# A minibinder against a Nocardioidaceae DUF3168 domain-containing protein

The binder covered a patch of β-strands and neighbouring loops on a DUF3168 domain-containing protein from Nocardioidaceae. Hydrophobic side chains, threonines and glycines made up much of this surface, with arginines at its edges.

Target sequence: MTAQANVDAILTVLNAALSPRKAYDLDKVPSTRPPQYVEITLARRFGANLKRSASTGIVGYRLTVAAVSQTTVSSVRTDLEECRAALEFNRLSVGPAKTTPIQFETNDDADYGSGWFAEYMTFTFAIGA

Starting binder, 63 residues: SRERMEERLAKAEKQFRKYMKNLEEDFKENGGDEDEEDFELMKRLFYESFIEDVKEILEEAAQ

Predicted complex (target, then binder):
Amino acid sequence: MTAQANVDAILTVLNAALSPRKAYDLDKVPSTRPPQYVEITLARRFGANLKRSASTGIVGYRLTVAAVSQTTVSSVRTDLEECRAALEFNRLSVGPAKTTPIQFETNDDADYGSGWFAEYMTFTFAIGA
Amino acid sequence: SRERMEERLAKAEKQFRKYMKNLEEDFKENGGDEDEEDFELMKRLFYESFIEDVKEILEEAAQ
Repeated sequence: MTAQANVDAILTVLNAALSPRKAYDLDKVPSTRPPQYVEITLARRFGANLKRSASTGIVGYRLTVAAVSQTTVSSVRTDLEECRAALEFNRLSVGPAKTTPIQFETNDDADYGSGWFAEYMTFTFAIGA
Repeated sequence: SRERMEERLAKAEKQFRKYMKNLEEDFKENGGDEDEEDFELMKRLFYESFIEDVKEILEEAAQ
């Protein structure tokens, strides 16, 4: 199980929920930033080195979801609420495995430069083989 | 059937115990003090996943 497989599964869910707005992996945001979009970052918590045997593929993650907009704060909050509705308490399929129910952690302001409104939410989940 | 339900419950419990054992062993071998909160969190996450598995199995059996 790879971190990228988890990113891909999350993006599939978010892009379905947000359409026609888009969610991107951090390094895939277009160089000409869309006027309204979502950006995700997936960070490992514990268990990053669990690859001692096939039975030890347990990994914990923190998912950061940032909503970014040039127009209004309310568009940022709407996008985040839709992301939360798509993610919170859901179990995602990642290949043959399922995540634990995804849990919301926190919501706070973000800084994406002058002229942009942004906030982020964090979520936590784990996955095993 | 009742037999299918019992088989699925046993499988869910076995999987949960396997995850908990693997997580405990990994923390013992690789964890430090800074990992303790995440370790406890991951245990809780897998416990909650097990509870959801049990609920699903029982609800399907009640149909």

All structures and binding effects described here were computed, and none was measured. Initially, binder helix 1 lay against target F46, L50 and I58, while helix 2 crossed the strands between target R45 and R91. Every replacement was in the binder, and each variant was compared with the parent, the best design up to that point.

## 1. L23A/N30R/M42Y/E52D

L23A/N30R/M42Y/E52D rendered the binder far less potent in the prediction. Binder L23 and M42 had both rested on target F46, with M42 also covering target G60. The variant could not be placed reliably. Tyrosine may have fitted poorly where flexible methionine had sat, but no replacement was isolated.

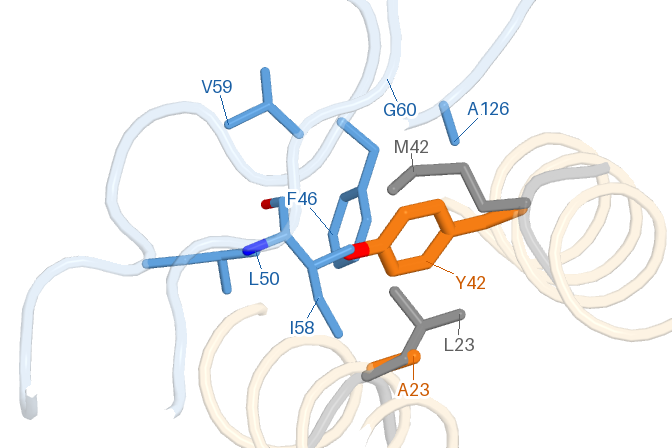
M42Y and L23A overlaid on the parent's pose near target F46, I58 and G60, with old side chains gray, new ones orange and target residues blue. Each close-up shows one of several predicted models, with close polar atoms joined by dashes; the description keeps to bonds found in a majority of the models.

## 2. E29D/N30I/L45N/S49T

The short version for E29D/N30I/L45N/S49T: likely much worse binding. On helix 2, binder L45 had lain against target T100, Q103 and F125, and binder S49 had hydrogen-bonded to target R91. No dependable complex emerged. Losing leucine's nonpolar surface was one possible cause among the combined changes.

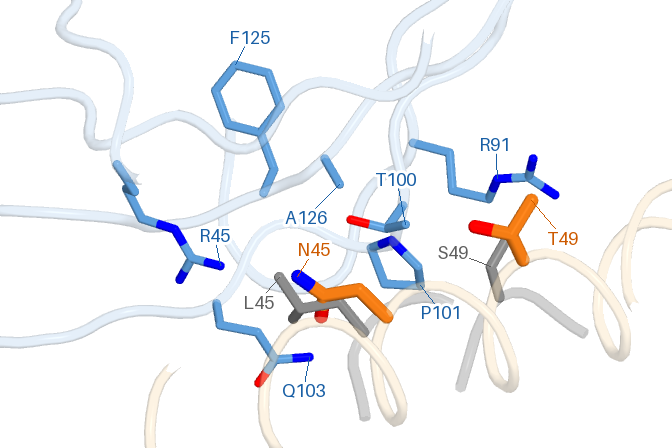
L45N and S49T near target R91, T100, Q103 and F125.

## 3. L23F/D26E/N30S/L45F

L23F/D26E/N30S/L45F vs. the parent, in predicted binding: advantage to the parent. Binder L23 and L45, both interface leucines, became bulkier aromatics, and binder D26, beside target L50, grew longer. Crowding was plausible, though the variant's placement was too uncertain to show it.

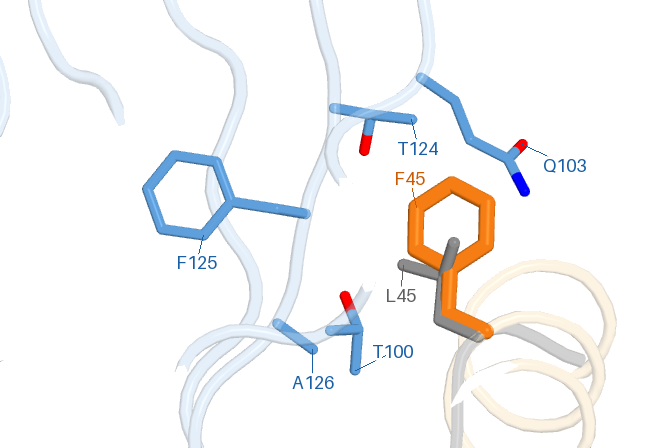
L45F overlaid on the parent's pose near target T100, Q103 and F125.

## 4. Y19P

Y19P was predicted to make the binder less potent. Binder Y19 had covered target I58 and G128 and hydrogen-bonded to the backbone of target A129. Proline removed the ring and probably disturbed helix 1, since it lacks a backbone NH. No reliable binding arrangement was found.

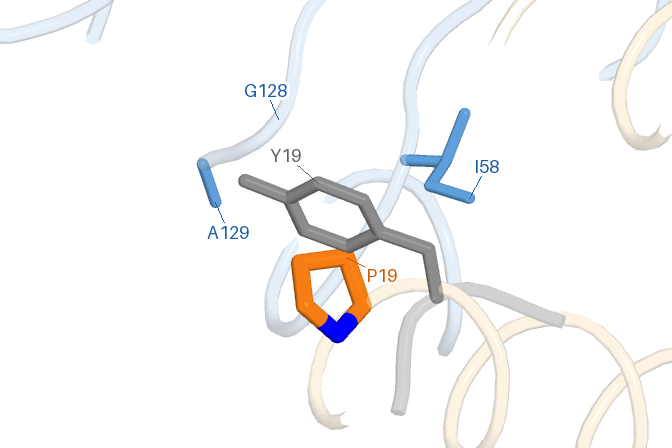
Y19P near target I58, G128 and A129.

## 5. E48L

In short, E48L meant likely better binding. Binder E48, on helix 2, had hydrogen-bonded to target Q103. Leucine instead nestled against target P101 and Q103, while binder L45 lost touch with the latter. Nonpolar packing by the proline ring was apparently worth more than the hydrogen bond. This variant became the parent.

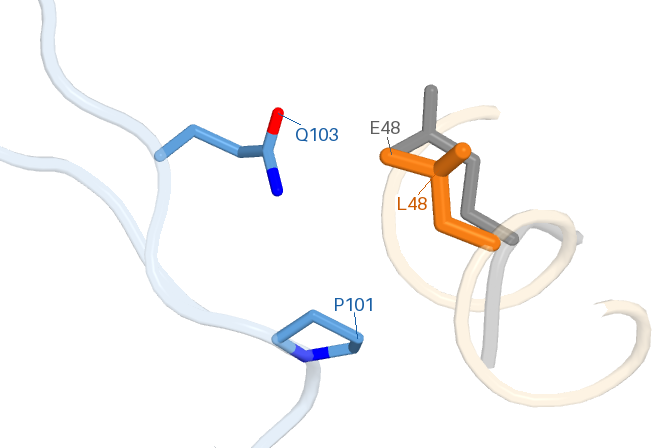
E48L beside target P101 and Q103.

## 6. F27Y

F27Y vs. the parent, in modelled binding: advantage to the variant. Binder F27, on helix 1, had no persistent target contact in this parent, and tyrosine only grazed target F46. Binder D26 gained contact with target F46 and binder E29 paired with target R52, while binder N30 left target K51. The benefit may therefore have been indirect. F27Y was carried forward.

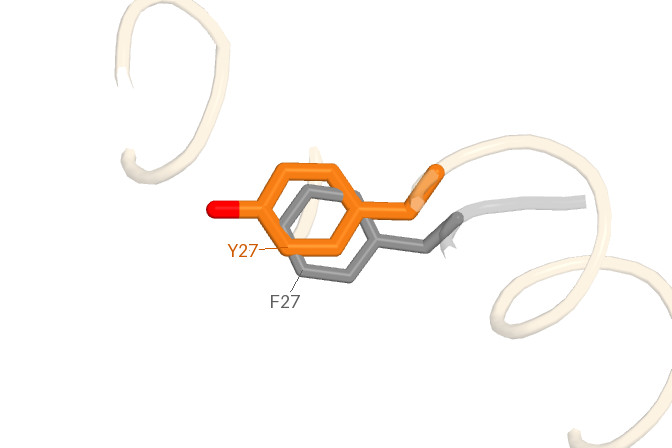
F27Y, with no target residue close enough to be drawn.

## 7. Y19H

Y19H left the binder much less potent by prediction. The smaller ring kept target I58 but no longer reached target G128. Binder N22 and D26 both lost target T56, although binder E25 gained a salt bridge with target R52. In this background, helix 1 seemed to settle less favorably with histidine. Tyrosine stayed.

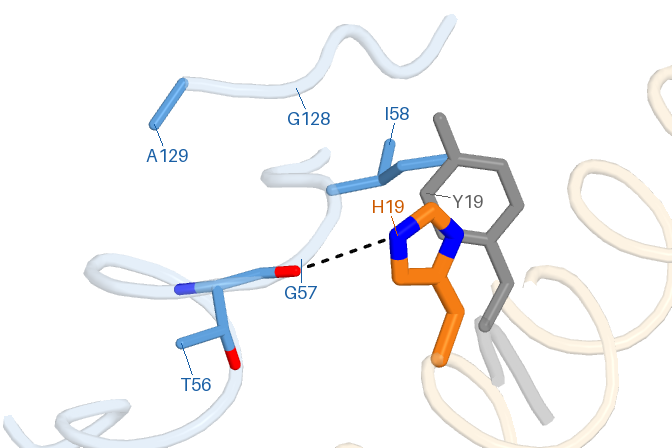
Y19H near target T56, I58, G128 and A129.

## 8. N22D/L23A/D26E/S49G

The short version for N22D/L23A/D26E/S49G: likely better binding. Binder residue 22 moved from target T56 to I58. Binder E26 gave up aspartate's hydrogen bond to target T56, lay along target F46, G47 and A48, and hydrogen-bonded to the A48 backbone. Binder A23 and G49 made only light contact. Binder E56 gained a salt bridge with target K98, while binder E29 lost its own with target R52.

Glutamate's longer reach may have suited the loop, but no replacement could be credited alone. All were carried forward, including L23A and D26E, which had appeared in earlier losing combinations.

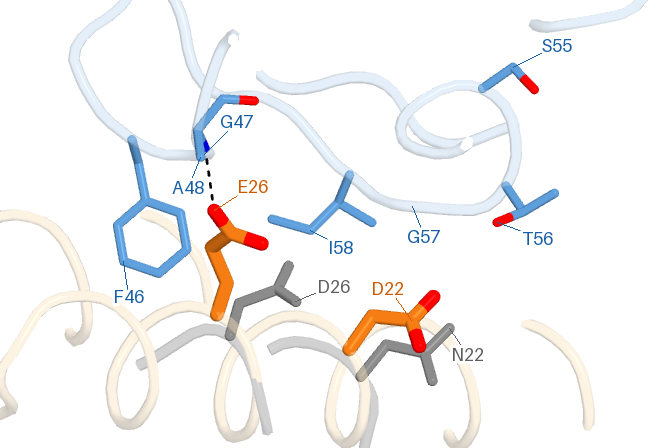
D26E and N22D near target F46, G47, A48, T56 and I58.

## 9. E52A

E52A vs. the parent, in predicted binding: a large advantage to the parent. Binder E52 had only brushed target R91 and P101. Alanine sat against both, but the binder shifted, and helix 1 lost contacts with target F46, I58 and G128. The acid may have helped orient helix 2 near the arginine despite its light contact.

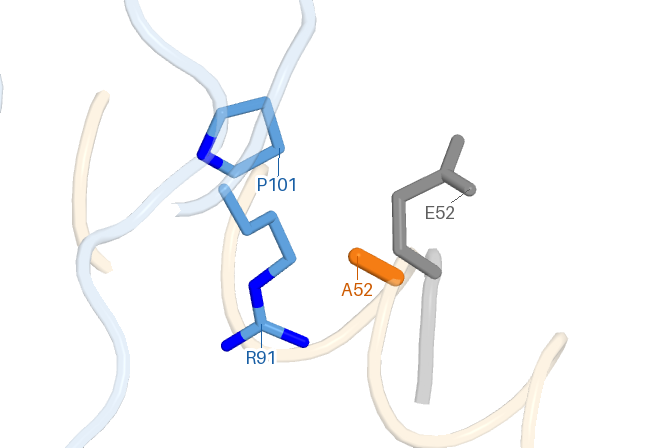
E52A beside target R91 and P101.

## 10. D22N/L41F/F46P/L48E

D22N/L41F/F46P/L48E rendered the binder far less potent in the model. It undid two accepted replacements, enlarged binder L41 beside target R45 and T124, and removed the binder F46 ring from target I58, T100, A126 and I127. The complex could not be modelled with confidence. Proline within helix 2 was a likely culprit, though it was not tested alone.

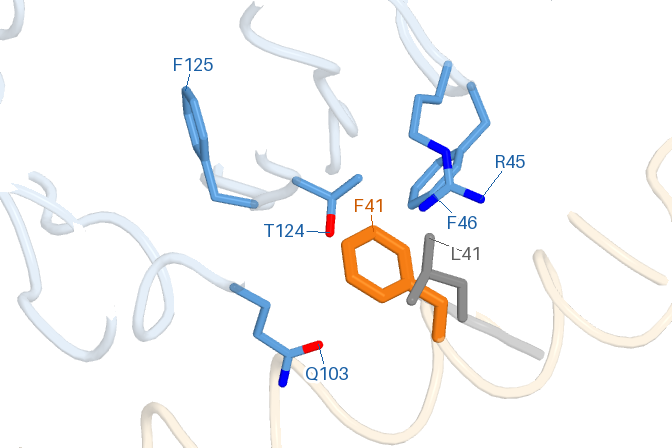
L41F near target R45, F46 and T124.

## 11. F39Y

For F39Y, the summary was likely no change in binding. Either ring at this helix 2 position rested on target F46, so the hydroxyl seemed to be tolerated without adding much. Binder E26 lost its hydrogen bond to target A48, while binder D22 and E29 picked up target T56 and R52, respectively. The parent was kept.

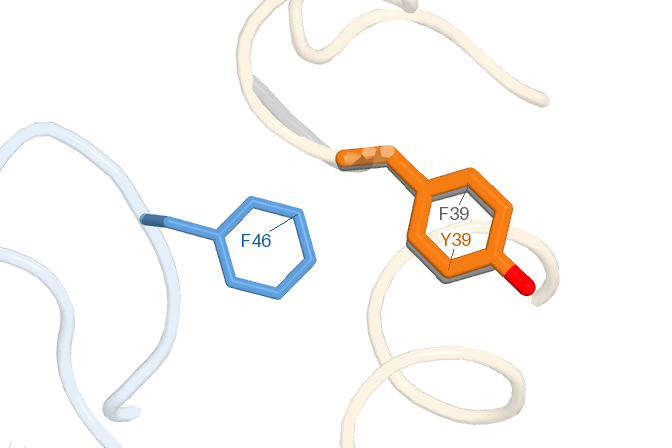
F39Y beside target F46.

## 12. Q15R

Q15R vs. the parent, in computed binding: a tie. Neither side chain at this helix 1 position engaged the target consistently, which probably explained the indifference. A few contacts elsewhere lapsed, including that of binder Y27 with target F46, at no evident cost. Glutamine stayed.

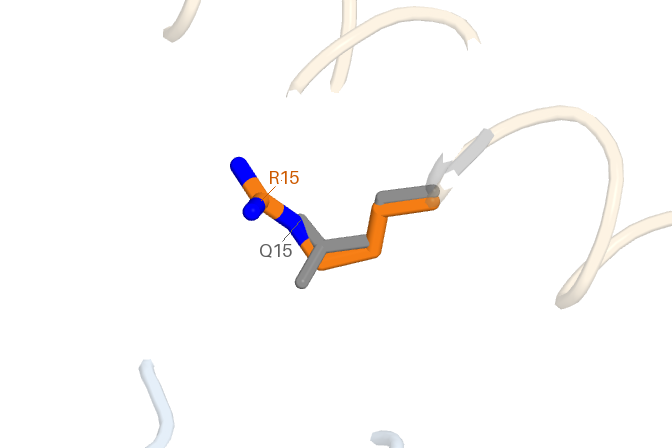
Q15R, with no target residue near enough to be drawn.

## 13. Y19H

Y19H, now on a different parent, made the binder neither more nor less potent in the prediction. This time histidine retained both target I58 and G128 and hydrogen-bonded to the backbone of target A129. Compared with variant 7, this suggested that the smaller ring could serve when the surrounding helix let it reach G128. With no gain, tyrosine was retained.

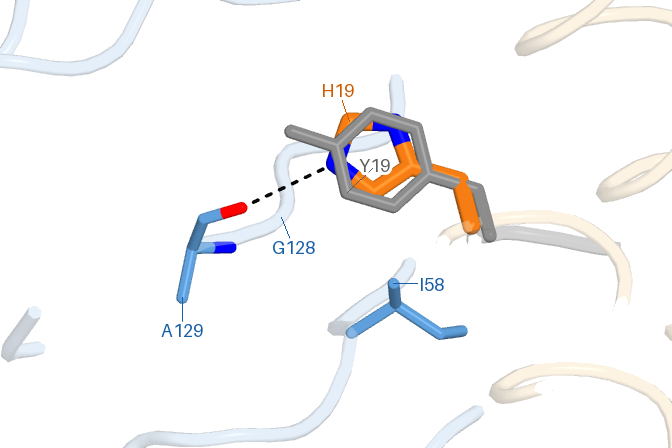
Y19H beside target I58, G128 and A129.

## 14. K21R

The short version for K21R: likely no change in binding. The replacement preserved the positive charge at a helix 1 position with no lasting target contact before or after. The hydrogen bond from binder E26 to target A48 again disappeared without apparent penalty. The parent stood.

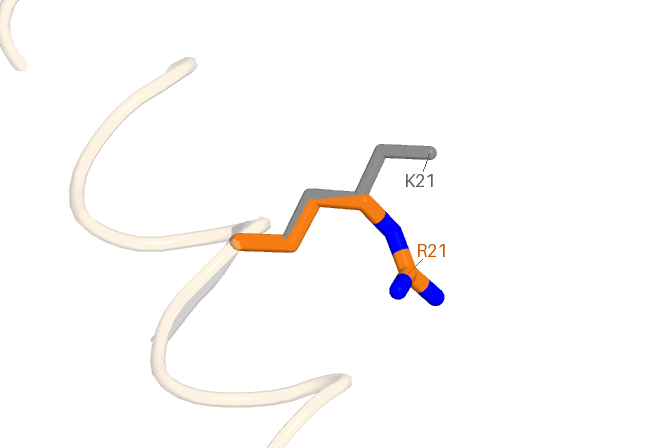
K21R, with no target residue within drawing range.

## 15. A23F/M42K/L45Q/D53Y

A23F/M42K/L45Q/D53Y vs. the parent, in predicted binding: a large advantage to the parent. Binder M42 had touched target R45, F46 and G60, and binder L45 had covered target T100 and T124 to A126. Both became polar, with lysine possibly repelled by target R45. The acid pairing with target R91 also went. No trustworthy complex was obtained, and the effects could not be separated.

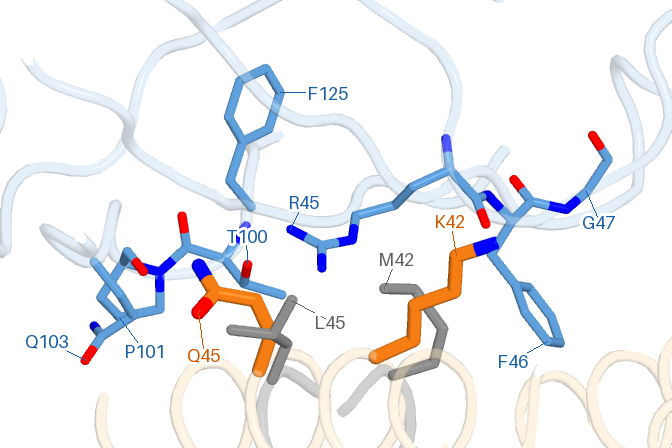
L45Q and M42K overlaid on the parent's pose near target R45, F46, T100 and F125.

## 16. D53A

D53A was predicted to render the binder much less potent. Binder D53, on helix 2, had formed a salt bridge with target R91, which alanine hardly reached. Helix 1 also lost contacts with target F46, G47 and I58. The charge pair thus appeared to help seat the whole binder.

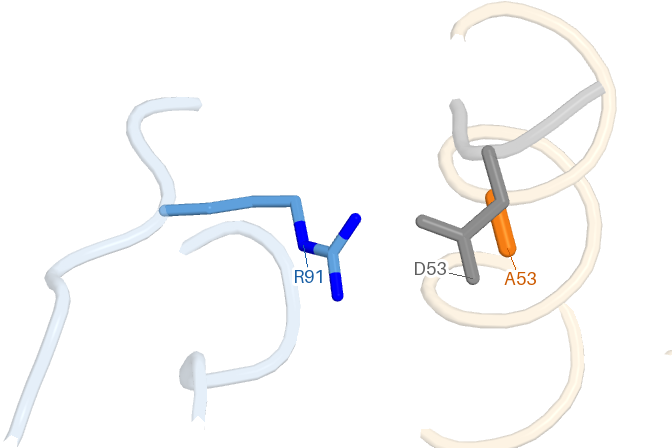
D53A beside target R91.

## 17. Y19H/E26K/D38P/L48K

In brief, Y19H/E26K/D38P/L48K meant likely much worse binding. Lysines replaced binder E26, at the target's A48 loop, and binder L48, at target P101. Proline entered helix 2 and removed the acid paired with target R45. The variant had no well-defined placement. Y19H alone had been neutral on this parent, so suspicion fell on the others.

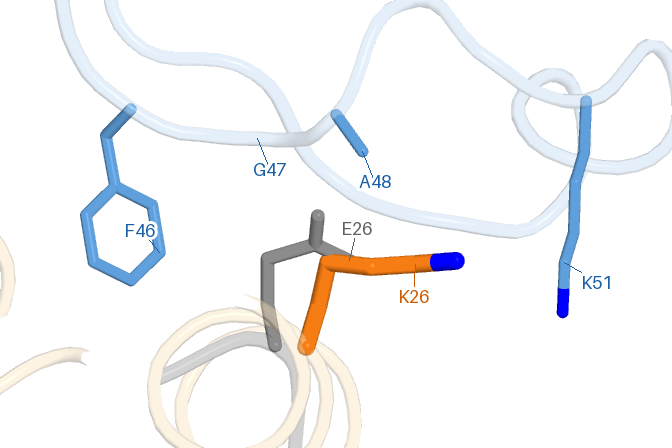
E26K overlaid on the parent's pose near target F46, G47, A48 and K51.

## 18. F46N

F46N vs. the parent, in modelled binding: a large advantage to the parent. The binder's phenylalanine had spanned target I58, T100, A126 and I127, whereas asparagine kept only I58. The binder shifted and lost several helix 1 contacts. A small polar side chain seemed unable to fill this largely nonpolar site.

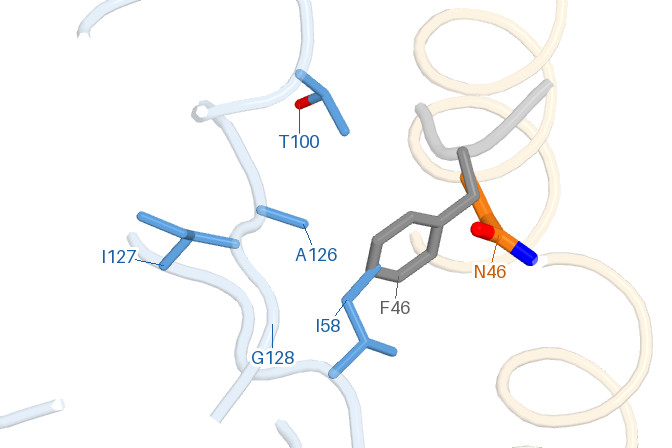
Binder F46N near target I58, T100, A126 and I127.

## 19. D22L

D22L made the binder far less potent in the prediction. Leucine kept aspartate's contact with target I58 and added T56, while binder M42 lost target R45. Binder E26 lost its hydrogen bond to target A48, but so had it in neutral variants. The contacts did not explain the size of the drop.

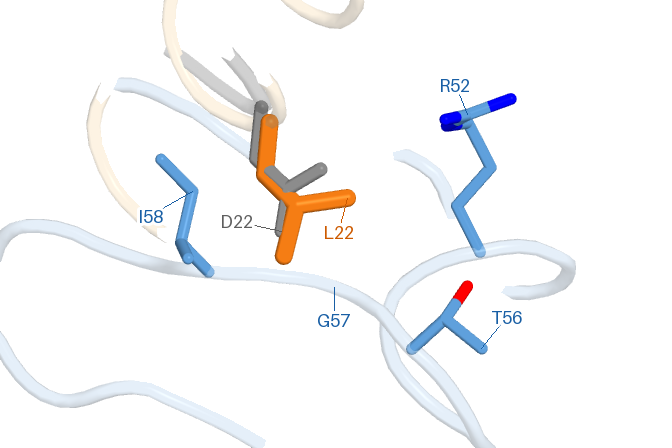
D22L near target T56, G57 and I58.

## What the target wants from a binder

The best design was variant 8, which carried N22D/L23A/D26E/F27Y/E48L/S49G. It was predicted to bind far better than the starting design, with a confidently modelled interface.

Final binder: SRERMEERLAKAEKQFRKYMKDAEEEYKENGGDEDEEDFELMKRLFYLGFIEDVKEILEEAAQ

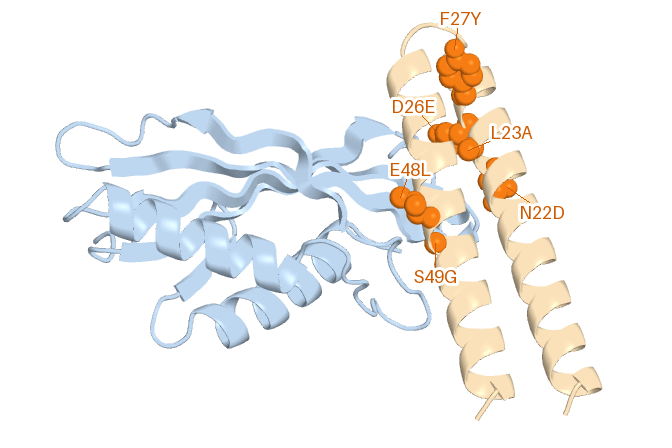
The final complex, with the target pale blue, the binder pale orange and side chains that differ from the start shown as orange spheres.

The predictions favored a nonpolar face on helix 2. Phenylalanine at binder position 46 covered target I58, T100, A126 and I127, and leucine at binder 48 suited target P101 and Q103. Binder L41, M42 and L45 completed the face, though they were only replaced in combinations.

Acids flanked this face. Binder D53 paired with target R91, and the nearby binder E52 also mattered. Binder D38 and E56 paired with target R45 and K98, but were never tested individually.

On helix 1, the predictions favored a ring at binder 19 that reached target I58 and G128, with tyrosine more dependable than histidine. They also favored aspartate over leucine at binder 22 and tyrosine at binder 27. Binder E26 lay along the target's A48 loop, although its hydrogen bond seemed dispensable. The replacements tried at binder 15, 21 and 39 made little difference.

The predictions argued against proline in either helix, polar side chains in the nonpolar face, and removal of the acids near target R91. Extra contact at the replaced position did not by itself mean better predicted binding.